# Editing a minibinder against a Roseovarius enzyme

We start with a 78-residue helical minibinder, modelled with its second and third helices against the glutathione-dependent formaldehyde-activating enzyme from Roseovarius.

The target: MIKGACLCGAVAFRLEGKARDILGCHCGQCRKQSGFYWAATSVADEGLVMERDDGLAWFQSSQMARRGFCKICGSGLFWKPEDAPRTVVAAASLEPGHGLKMTAHVFLEDKGDYYEIGDGLPQFARFSGGENA

The starting design: DKYEDLKRRLAAAGYDGVTQEEAERFIRRLEKLAAMEGITDRELTRELETMYQMQFDDDPNIPITREEFVEVMREFMQ

Co-folded model of the target and the binder:
Amino acid sequence: MIKGACLCGAVAFRLEGKARDILGCHCGQCRKQSGFYWAATSVADEGLVMERDDGLAWFQSSQMARRGFCKICGSGLFWKPEDAPRTVVAAASLEPGHGLKMTAHVFLEDKGDYYEIGDGLPQFARFSGGENA
Amino acid sequence: DKYEDLKRRLAAAGYDGVTQEEAERFIRRLEKLAAMEGITDRELTRELETMYQMQFDDDPNIPITREEFVEVMREFMQ
């Protein structure tokens, strides 16, 4: 069980069940919403348990997905593809000690030009297991 | 019916455990994608790869690859 929250605490949650290794997503939407690239895990929808949602708001970022954030402090927290059984959760929102590690970078075909990646992790043009960047 | 057709196609590619609920999720997404005007081949591929990722995550025991799954879905949409 891993706990998480937005910056101000108005959105708080816990992750139950298996959380995936963290991936760094470099797609344009992730970069615009986070200000960098966006490191996130995922869980089954049933494993995302809201403890407080006073500040939770959603932005329909495409026809196929929406992004959850705190409307009070602006923290980007969730990415939810429509009609899918999982929710993606910001790694930075998780309380320390969760044990998850970033293991790869994805969507490098959309990488921003303001940074370099020097951590030696695998880099993929889209999802892991596909074309290398 | 379209749900049984999709299940048979996935089984032929190696994944024969698809539930009705899973088939319904896949078809709802495919119908949304088919209705999108101006979607490029690259964008469609990204969405189909997303379907695989969000269904199976990085589970190494899934008996169908991302590429095989995407191919099945493309053929089903034709």
């Amino acid at each position: 069980m891993i706990k998480g929250a937005c910056l101000c605490g108005a959105v708080a949650f816990r992750l139950e069940g298996k959380a995936r290794d963290i991936l760094g997503c470099h797609c344009g939407q992730c970069r615009k919403q986070s200000g960098f690239y966006w490191a996130a895990t995922s869980v089954a929808d049933e494993g995302l348990v809201m403890e407080r949602d006073d500040g939770l708001a959603w932005f329909q970022s495409s026809q196929m997905a929406r992004r959850g954030f705190c409307k009070i402090c602006g923290s980007g927290l969730f990415w939810k593809p429509e009609d899918a059984p999982r929710t993606v959760v910001a790694a930075a929102s998780l309380e320390p000690g969760h044990g998850l590690k970033m293991t790869a970078h994805v969507f490098l075909e959309d990488k921003g030009d303001y940074y370099e990646i020097g951590d030696g992790l695998p880099q993929f043009a889209r999802f892991s297991g596909g074309e290398n960047a | 019916d379209k749900y049984e057709d999709l299940k048979r196609r996935l089984a032929a590619a190696g994944y024969d455990g698809v539930t009705q609920e899973e088939a319904e999720r896949f078809i709802r997404r495919l119908e949304k994608l088919a209705a999108m005007e101006g979607i490029t081949d690259r964008e469609l591929t990204r969405e189909l790869e997303t379907m695989y990722q969000m269904q199976f995550d990085d589970d190494p025991n899934i008996p169908i690859t991302r590429e095989e799954f995407v191919e099945v879905m493309r053929e089903f949409m034709q």

The binder's second helix lies along target Met64 and the loop from Glu82 to Pro85. Its third reaches target Trp79, Phe107 and Phe127, and the following loop meets target Arg20, Arg86 and Ser128. Every structure and binding change here is computed, not measured. Edited residues are always the binder's.

## Glu47 to Thr

Carrying Thr47, the binder is predicted to bind far worse than the starting design. Glu47, in the third helix, rests against target Met64. Threonine is shorter and less suited to helices, but the model cannot place this variant reliably, so the cause is uncertain.

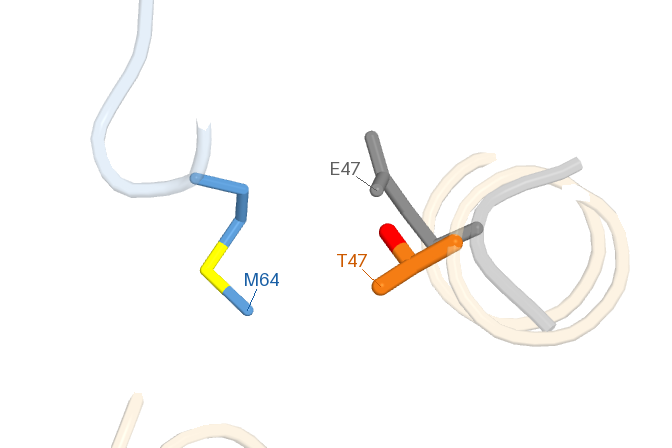
Glu47 to Thr near Met64, with the old side chain gray, the new orange and target residues blue. Each close-up shows one of several predicted models, with close polar atoms joined by dashes; only those that persist from model to model count as bonds in the text.

## Asp58 to Asn

The predicted effect of Asn58 is strongly unfavorable. Asp58, in the loop, hydrogen-bonds to target Ser128, while asparagine holds no lasting contact. Their shapes are similar, suggesting that the charged carboxylate matters.

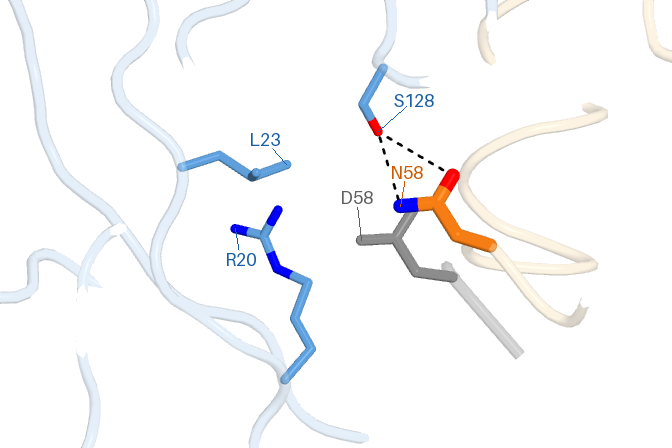
Asp58 to Asn, with target Arg20, Leu23 and Ser128.

## Arg46 to Tyr

The Tyr46 variant is expected to bind more tightly. Arginine, in the third helix, touches target Phe107 and forms salt bridges with Glu109 and Asp110. Tyrosine trades those bridges for contact with Phe127, keeping Phe107. Aromatic packing apparently outweighs the loss, even though binder Thr50 leaves Phe127 and Met54 leaves Trp79. This becomes the current lead.

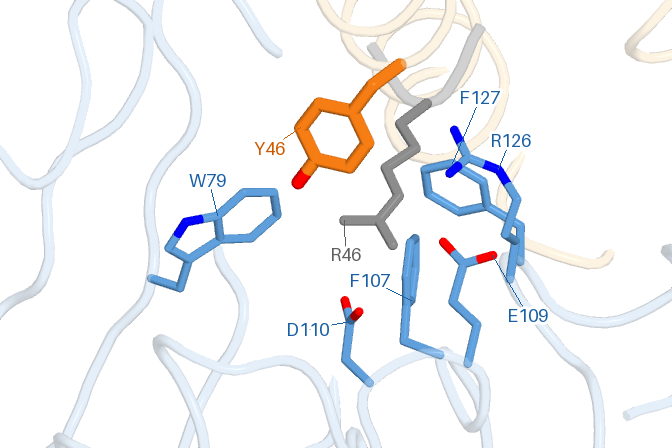
Arg46 to Tyr, with target Phe107, Glu109, Asp110 and Phe127.

## Asp57 to Trp

When Trp57 enters the current lead, predicted binding weakens sharply. The loop's Asp57 lies against target Arg20 and Arg86, forming a salt bridge with the latter. The variant has no dependable placement; a bulky, neutral ring probably suits this positive patch poorly.

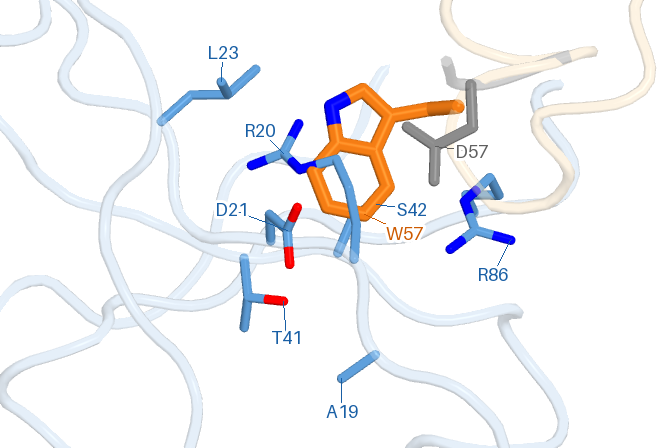
Asp57 to Trp, overlaid on the earlier pose, with target Arg20 and Arg86.

## Met54 to Phe

With Phe54, the modelled complex is weaker than the current lead's. Methionine, late in the third helix, nestles against target Pro81, Ala84, Arg86 and Val88. Phenylalanine gains Trp79 but loses Ala84 and Arg86, perhaps because a rigid ring follows this surface less well.

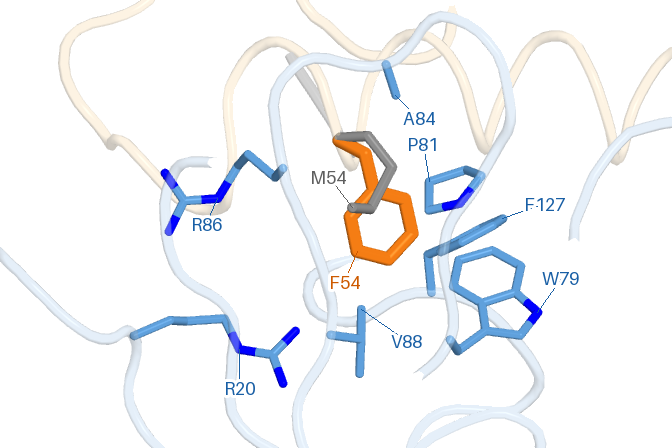
Met54 to Phe, with target Trp79, Pro81, Ala84, Arg86 and Val88.

## Asp58 to His

For His58, predicted binding worsens greatly. The aspartate that bonds to target Ser128 gives way to a larger, mostly neutral ring, and the model finds no convincing arrangement.

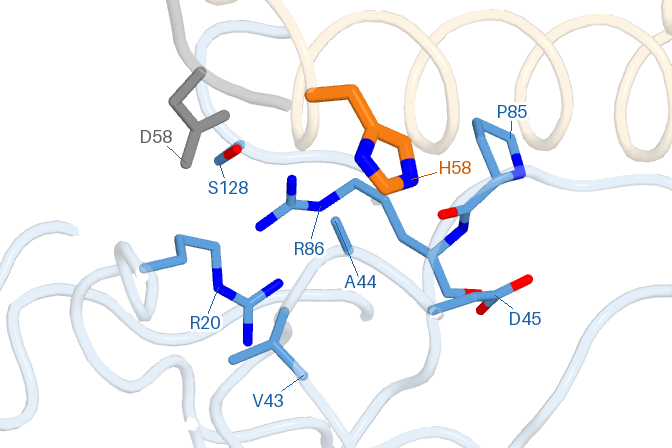
Asp58 to His, overlaid on the earlier pose, with target Arg20, Arg86 and Ser128.

## Met54 to Gln

Carrying Gln54, the binder is severely impaired in predicted binding. Its position is unresolved, but a polar amide is plausibly a poor substitute for methionine against target Pro81, Ala84 and Val88.

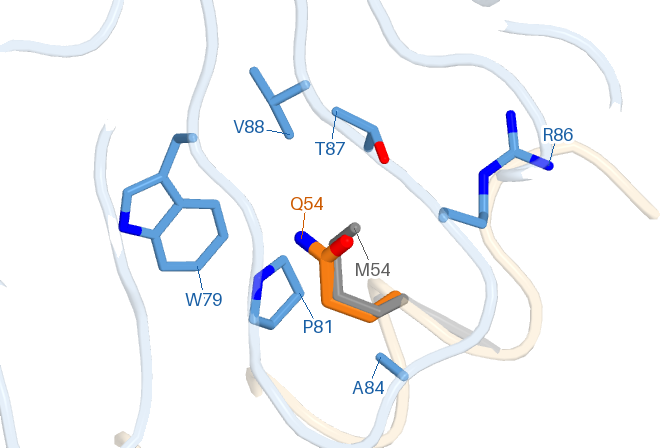
Met54 to Gln, with target Pro81, Ala84 and Val88.

## Asp58 to Gly

The computed effect of Gly58 is heavily unfavorable. Glycine has no side chain to offer target Ser128, and the docking becomes uncertain. Asparagine, histidine and glycine all lack the negative charge, which may be their shared problem.

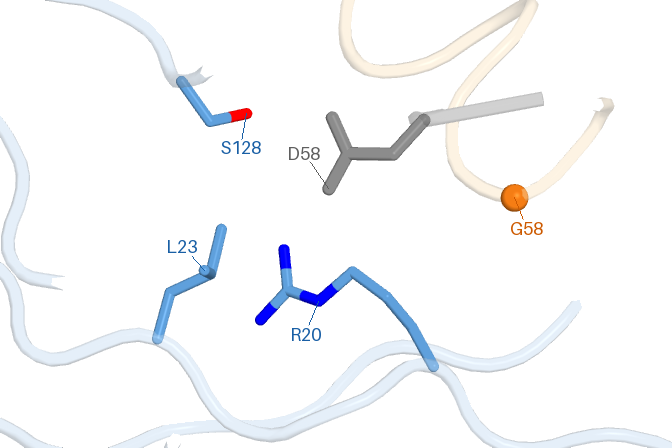
Asp58 to Gly, overlaid on the earlier pose, with target Arg20, Leu23 and Ser128.

## Ile62 to Val

The Val62 variant is predicted to bind more tightly than the current lead. Neither side chain at this loop position keeps contact with the target, so the contacts leave the gain unexplained. Val62 is carried forward alongside Tyr46.

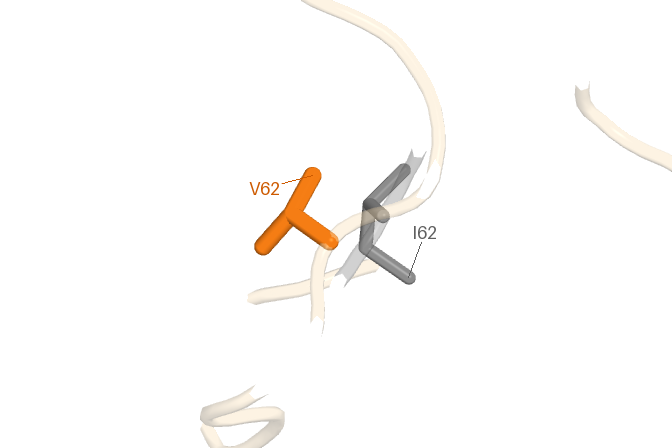
Ile62 to Val, with no target residue near enough to draw.

## Gln55 to Lys

When Lys55 is introduced, predicted binding drops steeply. Gln55, in the third helix, only grazes target Pro85, and the variant cannot be positioned with confidence. So faint a contact does not explain so large a loss.

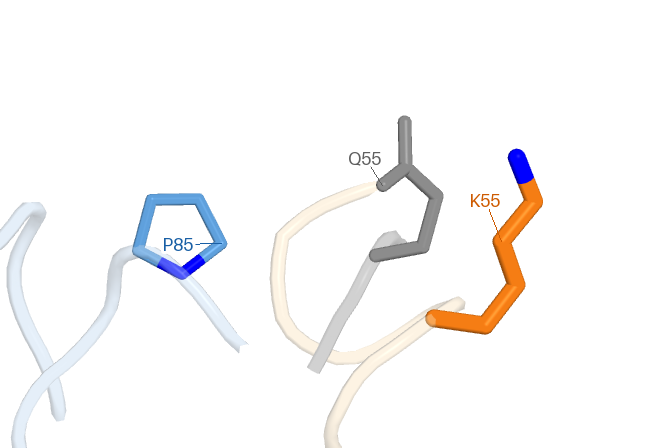
Gln55 to Lys beside target Pro85.

## Glu47 to Ile

The Ile47 complex is computed to be far weaker than the current lead's. Isoleucine might seem a natural partner for target Met64, yet no reliable binding geometry emerges. Hydrophobicity alone apparently cannot replace glutamate here.

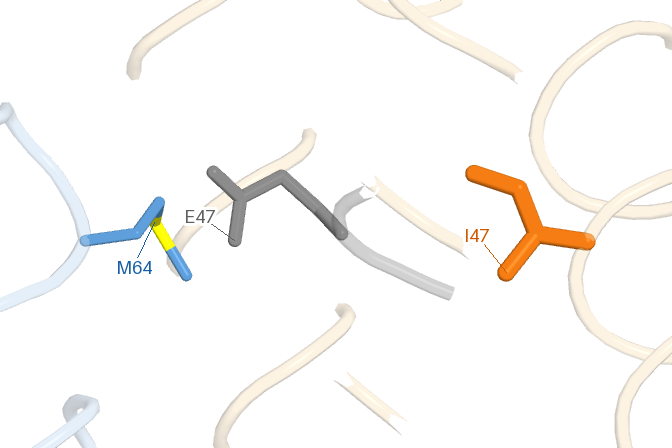
Glu47 to Ile, overlaid on the earlier pose, beside target Met64.

## Thr50 to Val

For Val50, predicted binding improves. Threonine, midway along the third helix, touches only target Pro81. Valine swaps its hydroxyl for a methyl and also meets Trp79 and Phe127, which likely suits these nonpolar rings. Binder Arg66 loses its hydrogen bond to the target's Ser128 backbone, but Val50 joins the current lead.

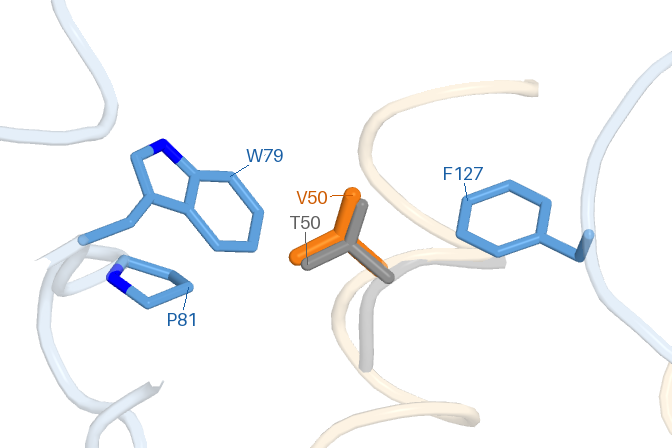
Thr50 to Val, with target Trp79, Pro81 and Phe127.

## Met54 to Trp

Carrying Trp54, the binder is predicted to bind much more weakly. Tryptophan keeps methionine's contacts with target Pro81, Ala84 and Val88 and adds Ser42 and Trp79. Binder Arg66 regains its hydrogen bond, while Lys32 loses a salt bridge to target Glu82. Touching more need not mean fitting better; the ring may be too bulky.

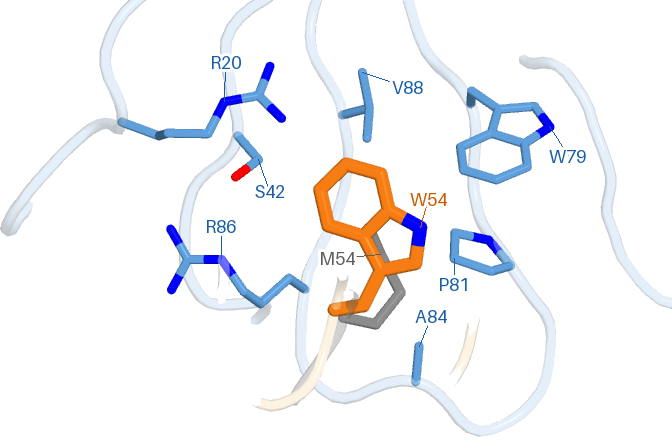
Met54 to Trp, with target Ser42, Trp79, Pro81, Ala84 and Val88.

## Arg25 to Tyr

The predicted effect of Tyr25 is unfavorable. Arginine, in the second helix, touches target Pro85; tyrosine adds Asp83 and Ala84. Binder Arg29 gains contacts, but Lys32 loses its bridge to target Glu82. Removing positive charge near this acidic loop may cost more than the ring recovers.

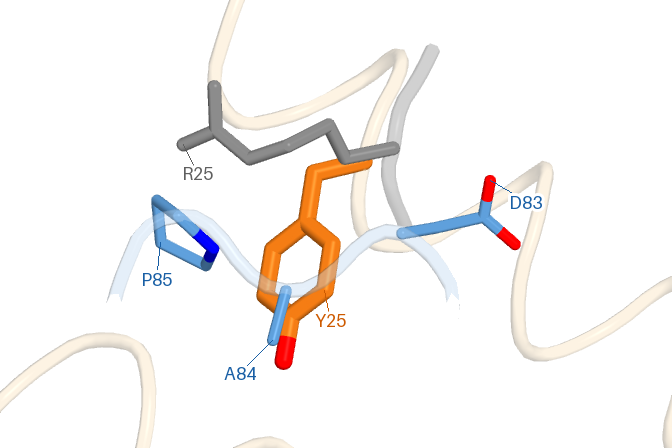
Arg25 to Tyr, with target Asp83, Ala84 and Pro85.

## Glu47 to Phe

The Phe47 variant is expected to bind far less tightly than the current lead. Again the model settles on no clear placement. Glutamate's polar tip may matter, though its contact with target Met64 does not reveal why.

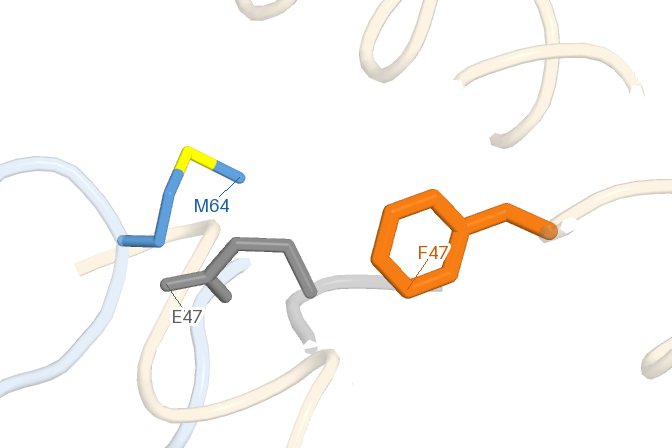
Glu47 to Phe, overlaid on the earlier pose, beside target Met64.

## Val50 to Met

When Met50 is introduced, predicted binding weakens. Methionine keeps target Trp79 and Phe127 but loses Pro81. Binder Met54 also leaves target Val88, and Lys32 loses its bridge to Glu82, suggesting that the longer side chain nudges the interface out of place.

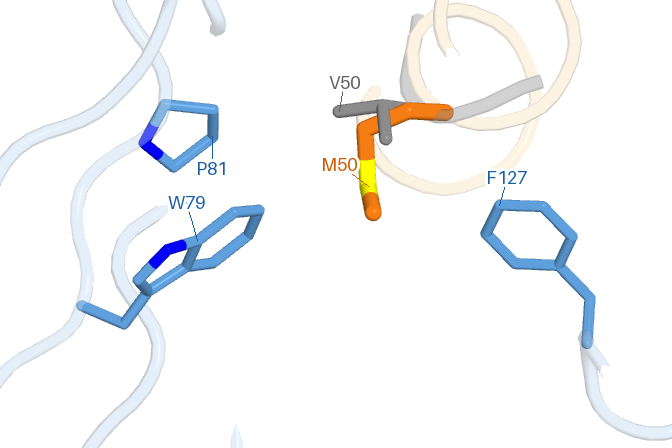
Val50 to Met, with target Trp79, Pro81 and Phe127.

## Met54 to Gln, alongside Val50

With Gln54 in the current lead, the modelled complex is far weaker. As before, its arrangement is uncertain, consistent with target Pro81, Ala84 and Val88 preferring a nonpolar neighbor.

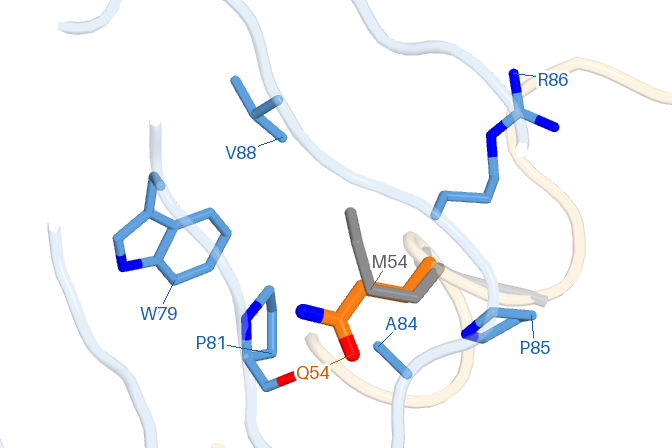
Met54 to Gln, overlaid on the earlier pose, with target Pro81, Ala84 and Val88.

## Arg42 to Met

For Met42, predicted binding worsens markedly. Arg42, early in the third helix, forms a salt bridge with target Glu109 but sits near the like-charged Arg126. With methionine, the binder docks differently, and this residue meets target Cys27, Trp79, Phe107 and Ser128. The bridge may help orient the binder despite the nearby repulsion.

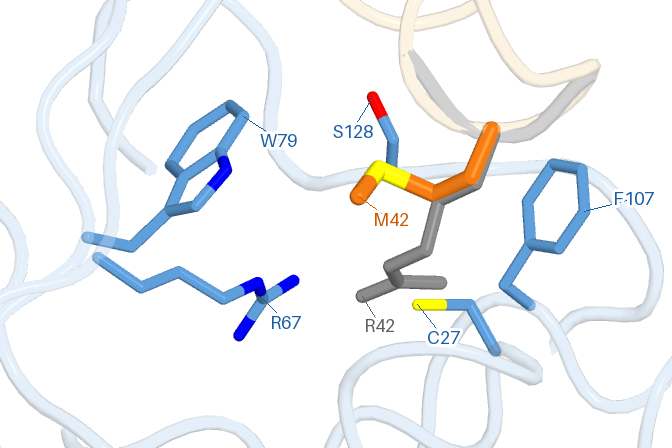
Arg42 to Met, with the old binder laid onto the new pose, and target Cys27, Trp79, Phe107 and Ser128.

## The resulting design

The best design carries Tyr46, Val50 and Val62. Its interface is confidently modelled, and it is predicted to bind far better than the starting design.

Its sequence: DKYEDLKRRLAAAGYDGVTQEEAERFIRRLEKLAAMEGITDRELTYELEVMYQMQFDDDPNVPITREEFVEVMREFMQ

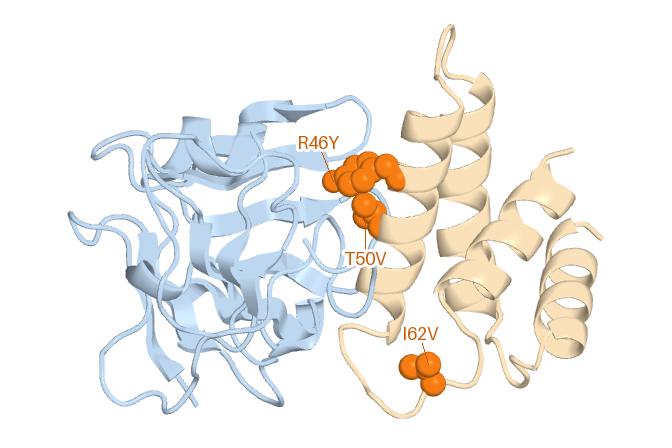
The final complex, with the target pale blue, the binder pale orange and the changed side chains as orange spheres.

## What this target wants

The predictions favor a well-fitted nonpolar center on the binder's third helix. That means an aromatic ring at 46 against target Phe107 and Phe127, a compact valine at 50 among Trp79, Pro81 and Phe127, and a flexible methionine at 54 against Pro81, Ala84 and Val88.

Around that center, they favor keeping charge: binder Asp57 by target Arg20 and Arg86, Asp58 by Ser128, and Arg42 by Glu109. The second helix presents Arg25, Arg28, Arg29 and Lys32 to the target's acidic loop, though only Arg25 was tested. Binder Glu47, Gln55 and Val62 are also preferred, for reasons the contacts leave open.

The predictions argue against a polar or longer side chain at 50, rings or an amide at 54, and neutral replacements at 25, 42, 47, 57 and 58. On this surface, extra contacts appear to help only when the side chain's size and chemistry also fit.